Q: What is the starting design, and how does it sit on its target?

A: It is an antibody Fv against a PRD domain-containing protein from Bacilli.

Target: MGQILPKEEAANIAFHIINAQNTVSLTNKGMDYAKLVGGVADIVKYELKIDFDIEGVHYQRFITHLKFFIQRYFDGKMINENDDGLFEQIAILYPKALAVAYKAKEYIEILYETKINKEEITYLTVHINRLMSNNNIHDEEINDNKK

Starting Fv: VH: QVQLPESGPRLVKPSETLSLTCSVSGESVSSSSYEWTWIRQHPGKGLEWIGNIYGRDKIDYSPSLKTRLTISIDTSKNQFYLRLNSATAADTAVYYCARNALDLEFGLIGLNDMEVWGQGTTVTVSS VL: DIVMTQSPLSLPVTPGEPASISCRSSQSYPDDLLSPYADWYLQKPGQSPQLLIYLDFDRASGVPDRFSGSGSGTYFTLKISRVEAEDVGVYYCMQKLHALRTFGQGTKVEIK

All structures and binding effects here are computed, not measured. Numbering is sequential along each chain. VH meets a target loop, where VH Glu35 and Asp60 form salt bridges with Lys77. VL lies across helices, with VL Leu33 against target Val37, VL Leu34 against Ala34, and VL Asp58 paired with Arg61.

Q: What do VL Leu33Tyr and Tyr37Thr do to binding?

A: They are predicted to weaken it. Leu33 packs against target Val37, while VL Tyr37 hydrogen-bonds to target Thr64 and Lys67 and leans on Phe68. Threonine may be too short to replace that ring, but the mutant has no reliable pose, and neither mutation is isolated.

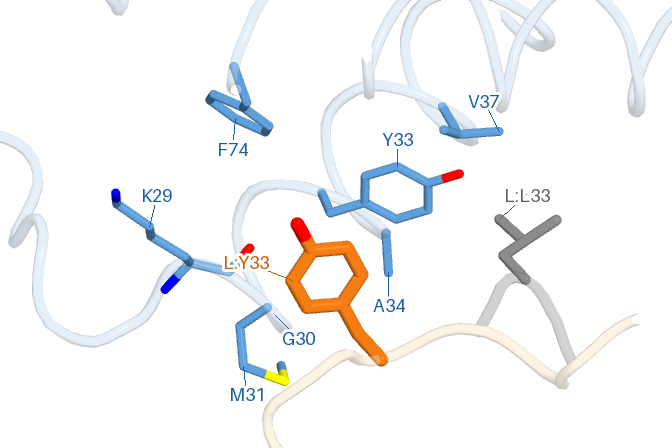
VL Leu33Tyr near target Ala34 and Val37, with the old side chain gray, the new one orange and the target blue. Only one of the repeated predictions is pictured each time, with dashes for its possible hydrogen bonds; a bond that most other predictions lack is treated as absent in the text.

Q: Are VH Leu111Glu and VL Pro30Val, His98Lys and Leu100Pro harmful or helpful together?

A: Harmful, by prediction, with no dependable pose. VH Leu111 rests on target Phe68 and VL His98 on target Tyr33; the other positions lack steady contacts. Putting charges against those aromatic rings could be the cost.

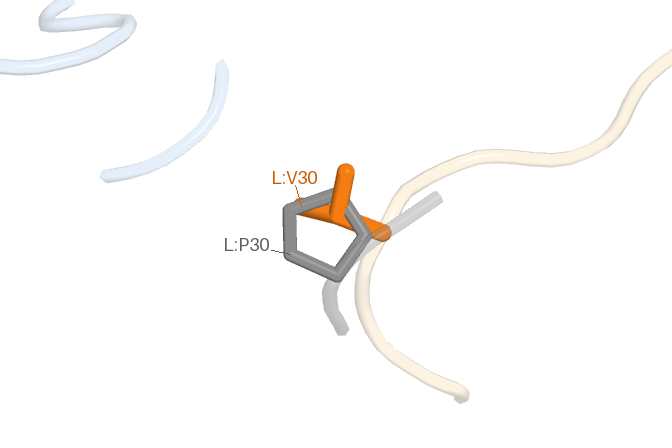
VL Pro30Val, with no target residue close enough to draw.

Q: Is binding worse or better with VH Asp60Asn, Phe106Leu, Gly107Tyr and Gly110Glu?

A: Worse, the model suggests, and the pose is uncertain. Asp60 loses the charge that pairs with target Lys77, and Phe106 loses the ring touching Leu86, Ile90 and Val126. Gly107 only grazes target His127 and Gly110 has no steady partner, but replacing glycines may restrict CDR-H3.

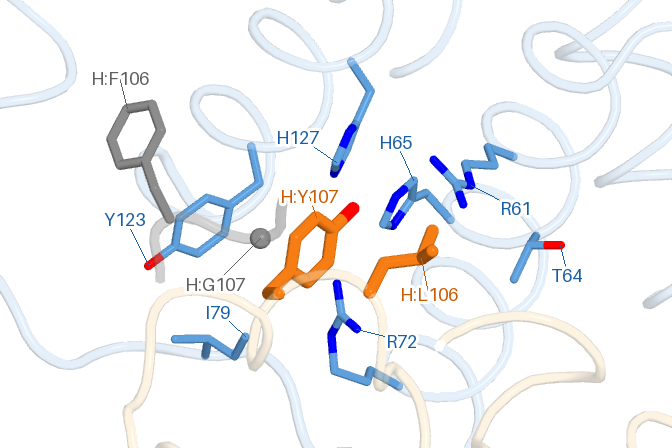
VH Phe106Leu and Gly107Tyr overlaid on the baseline pose, near target His65, Tyr123 and His127.

Q: If we introduce VH Asp103Gly and VL His98Asn, should the binder improve?

A: No, expect a decline. In the baseline, VH Asp103 lies against target Tyr123 and VL His98 against target Tyr33. Smaller replacements might leave those rings less covered, though no trustworthy pose confirms it.

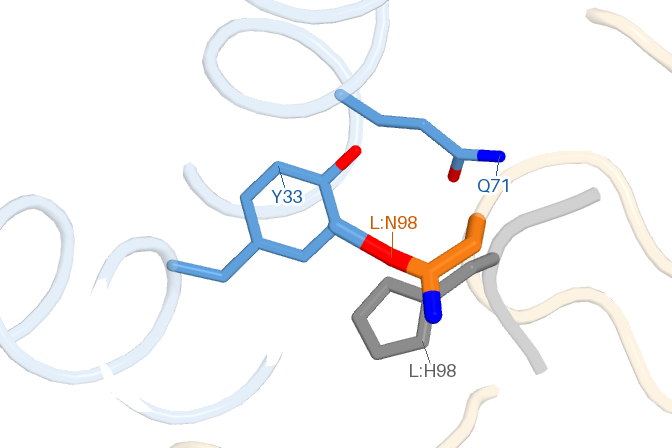
VL His98Asn beside target Tyr33 and Gln71.

Q: What is the binding consequence of VH Ser32Met?

A: Reduced predicted binding, from this mutation alone. Ser32 brushes target Ile79, Asn80 and Glu81. The mutant finds no convincing pose; perhaps the long, nonpolar methionine fits poorly against this largely polar loop.

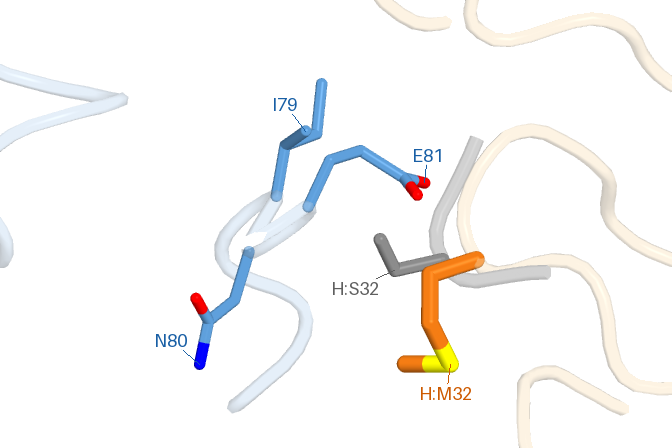
VH Ser32Met beside target Ile79, Asn80 and Glu81.

Q: What do VH Ser33Tyr and Met114Gly, with VL Phe57Tyr and Ala99Ser, do to binding?

A: They are predicted to strengthen it, and this mutant becomes the baseline. VH position 33 trades hydrogen bonds with target Glu81 for packing against Ile79 and Glu81. VL position 57 keeps target Arg61 and exchanges Val57 for Gln60. VH position 114 still lacks a steady contact, and VL position 99 still skims target Gln71.

The pose shifts, bringing VH Glu105 against target His65 and His127 and into a salt bridge with Arg130. VH Phe106 leaves target Val126, VH Leu111 leaves Phe68, and VL Tyr37 loses its bond to Thr64. The gain may owe something to this reseating, but no single mutation can be credited.

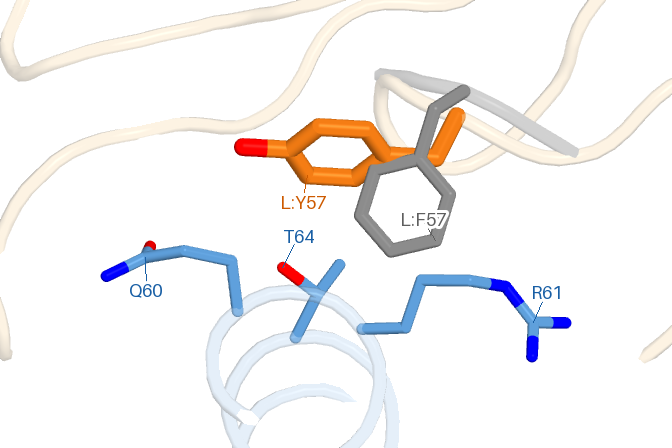
VL Phe57Tyr near target Gln60, Arg61 and Thr64, with the old binder overlaid on the new pose.

Q: Is VH Tyr33Asn harmful or helpful to the complex?

A: Neither; it is computed as roughly neutral, so tyrosine stays. Asparagine gives up packing on target Ile79 but hydrogen-bonds to Glu81, plausibly an even trade.

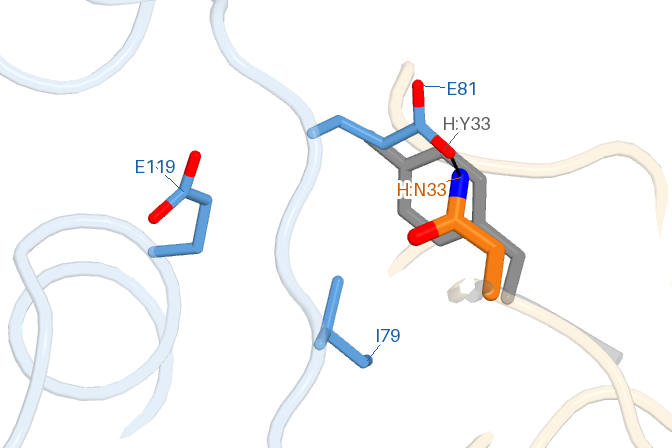
VH Tyr33Asn near target Ile79, Glu81 and Glu119.

Q: Is binding worse or better with VH Asn52Trp and Tyr54Thr plus VL Ser35Pro and Asp58Asn?

A: Much worse in the prediction, with no settled pose. VH Asn52 grazes target Lys77, while VH Tyr54 packs against it and bonds to the Met78 backbone. VL Ser35 bonds through its backbone to target Lys67, and VL Asp58 engages Arg61 and His65. Tryptophan adds bulk, threonine shortens the reach, proline constrains the backbone and asparagine removes a charge; any could contribute.

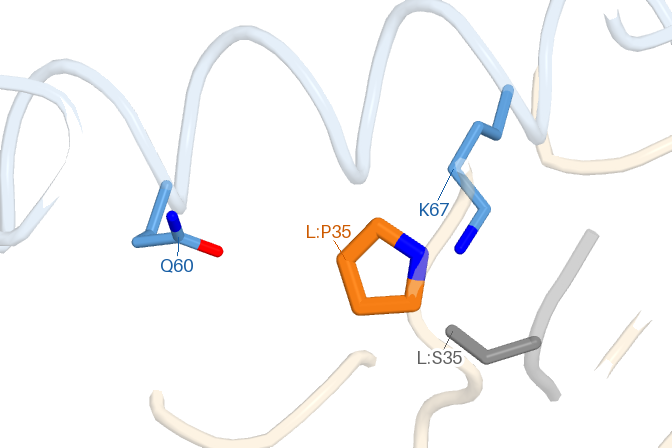
VL Ser35Pro overlaid on the baseline pose, near target Gln60 and Lys67.

Q: Should we expect VL Leu33Tyr and Lys96Ile to improve the binder?

A: No, expect no meaningful change, so neither is kept. Where leucine only skims the target, tyrosine packs against Val37, Gly38 and Ile63. Isoleucine, however, loses the lysine's contact with target Phe68. The effects may cancel.

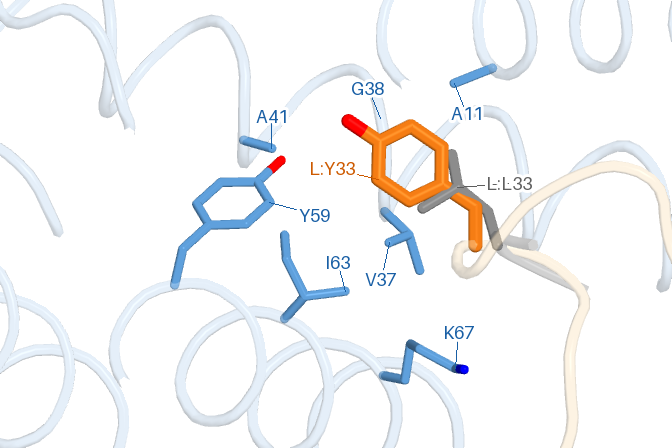
VL Leu33Tyr among target Val37, Gly38 and Ile63.

Q: How would you summarise the effect of VH Ser31Val?

A: Predicted binding is essentially unaltered, and the baseline stands. Serine has only a glancing contact with target Glu81, and valine has no steady one. The pose differs, but there seems to be little to lose here.

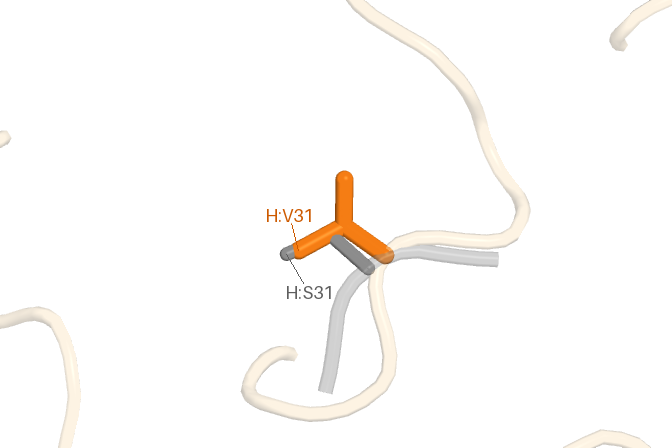
VH Ser31Val, with the old binder overlaid on the new pose and no target residue close enough to draw.

Q: What does VH Tyr54Pro, with VL Ser28Lys, Leu34Asp and Asp56Glu, do to binding?

A: The set is predicted to weaken it sharply, leaving no credible pose. Proline removes the ring that meets target Lys77 and Met78, and aspartate puts a charge where leucine touches target Ala34. These seem likelier causes than VL positions 28 and 56, which have no steady contacts in the baseline.

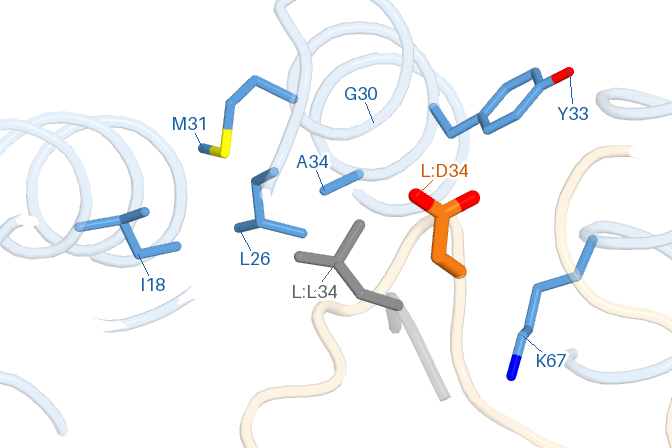
VL Leu34Asp overlaid on the baseline pose, near target Gly30, Tyr33 and Ala34.

Q: Is VL Leu34Tyr harmful or helpful?

A: It is modelled as harmful. Leucine sits against target Ala34, whereas tyrosine meets Phe68 in a different pose. The site by Ala34 probably suits a nonpolar side chain of moderate size.

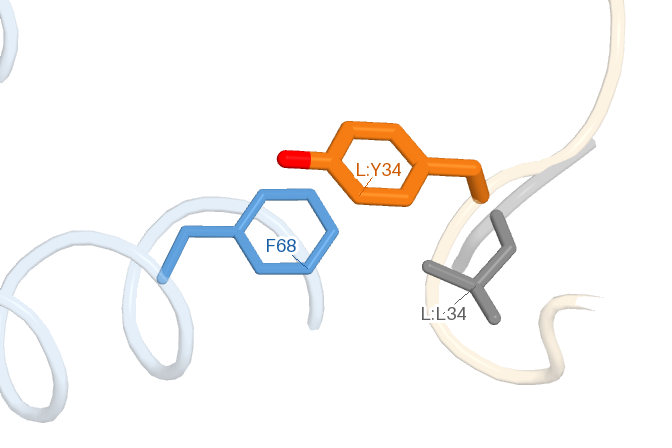
VL Leu34Tyr with target Phe68, the old binder overlaid on the new pose.

Q: Is binding worse or better with VL Leu33Tyr and Leu100Pro?

A: Much better, as predicted, making this the baseline. Tyrosine turns leucine's light touch into packing against target Ala34, Val37, Gly38 and Ile63. Position 100 has no steady contact before or after, yet its neighbours rearrange: VL Leu97 takes over target Tyr33 from VL His98, and VL Lys96 takes over the backbone bond to Gln71. VL Asp31 also gains target Ala34, while VH Asp103 loses its bond to Tyr123.

The ring likely fills space left open by the small target residues, and proline may reshape CDR-L3. Each mutation has appeared in a mutant that failed to improve, so the credit stays with the pair.

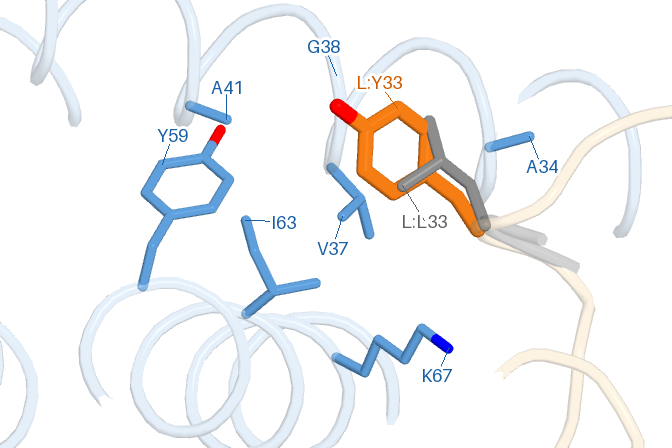
VL Leu33Tyr among target Ala34, Val37, Gly38 and Ile63.

Q: If we introduce VH Phe106Ile and VL Asp56Asn, should the binder improve?

A: No, expect a steep decline, with no reliable pose. VH Phe106 has no steady contact in this baseline, and VL Asp56 rests against target Thr64. Those contacts do not explain so large a drop.

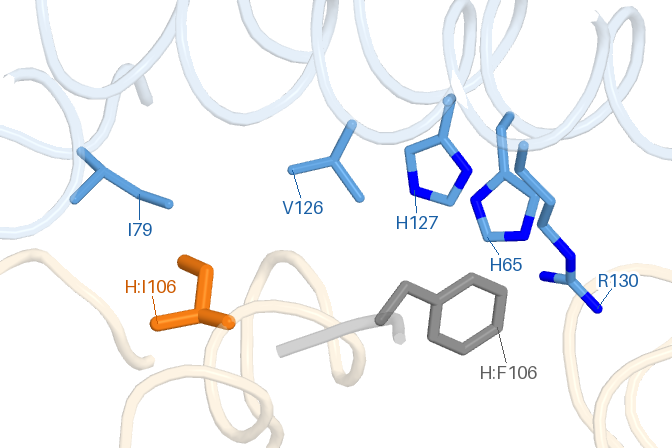
VH Phe106Ile overlaid on the baseline pose, near target Val126, His127 and Arg130.

Q: What is the binding consequence of VH Tyr33His?

A: Enhanced predicted binding, and the mutation is kept. Histidine preserves the packing on target Ile79 and swaps contact with Glu81 for a hydrogen bond to Asn82. It appears to combine packing and polar bonding, where asparagine gave up Ile79. The gain comes despite VH Asp60 losing its salt bridge to target Lys77.

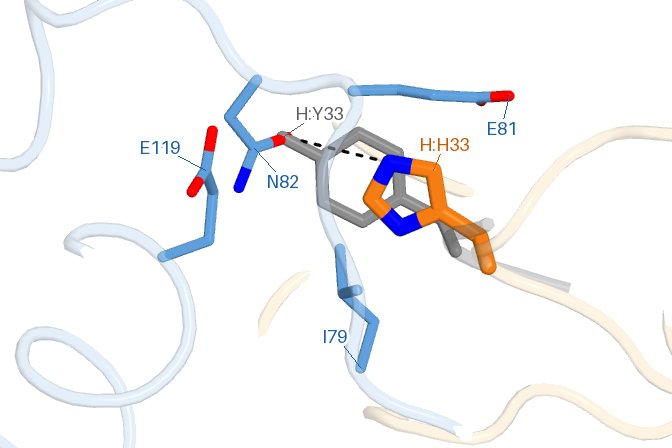
VH Tyr33His near target Ile79, Glu81 and Asn82.

Q: Which design is best overall?

A: This last mutant, predicted to bind far better than the start, with a confidently modelled interface. It carries VH Ser33His and Met114Gly, and VL Leu33Tyr, Phe57Tyr, Ala99Ser and Leu100Pro.

Final Fv: VH: QVQLPESGPRLVKPSETLSLTCSVSGESVSSSHYEWTWIRQHPGKGLEWIGNIYGRDKIDYSPSLKTRLTISIDTSKNQFYLRLNSATAADTAVYYCARNALDLEFGLIGLNDGEVWGQGTTVTVSS VL: DIVMTQSPLSLPVTPGEPASISCRSSQSYPDDYLSPYADWYLQKPGQSPQLLIYLDYDRASGVPDRFSGSGSGTYFTLKISRVEAEDVGVYYCMQKLHSPRTFGQGTKVEIK

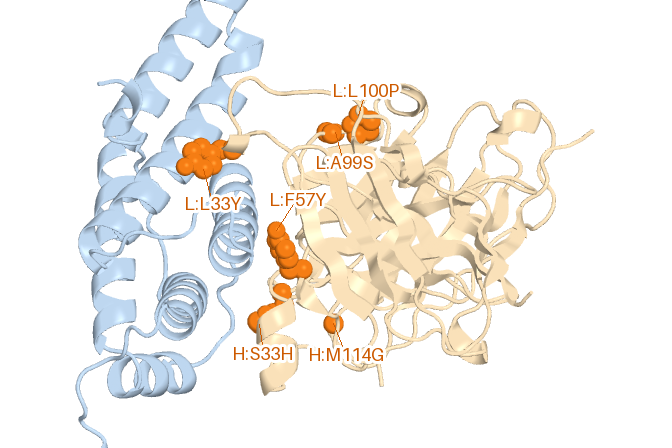
The final complex, with the target pale blue, the binder pale orange and side chains that differ from the start as orange spheres.

Q: What does this target want from a binder?

A: Along the target loop from Lys77 to Asn82, the predictions favor small, polar serine at VH 32 and histidine, a ring that also hydrogen-bonds, at VH 33. VH Glu35 and Tyr54 hold Lys77 with a negative charge and an aromatic ring.

On the helices, they favor tyrosine at VL 33 against target Val37, Gly38 and Ile63, when paired with proline at VL 100, and leucine at VL 34 against Gly30 and Ala34. VL Tyr37 covers target Lys67, VL Tyr57 and acidic Asp58 meet Arg61, and VH Glu105 reaches His65 and His127.

The clearest things to avoid are methionine at VH 32 and tyrosine at VL 34. Replacing VH Tyr54, VH Phe106 or VL Tyr37, or neutralising VL Asp58, also looks risky, though that evidence comes only from combined mutations.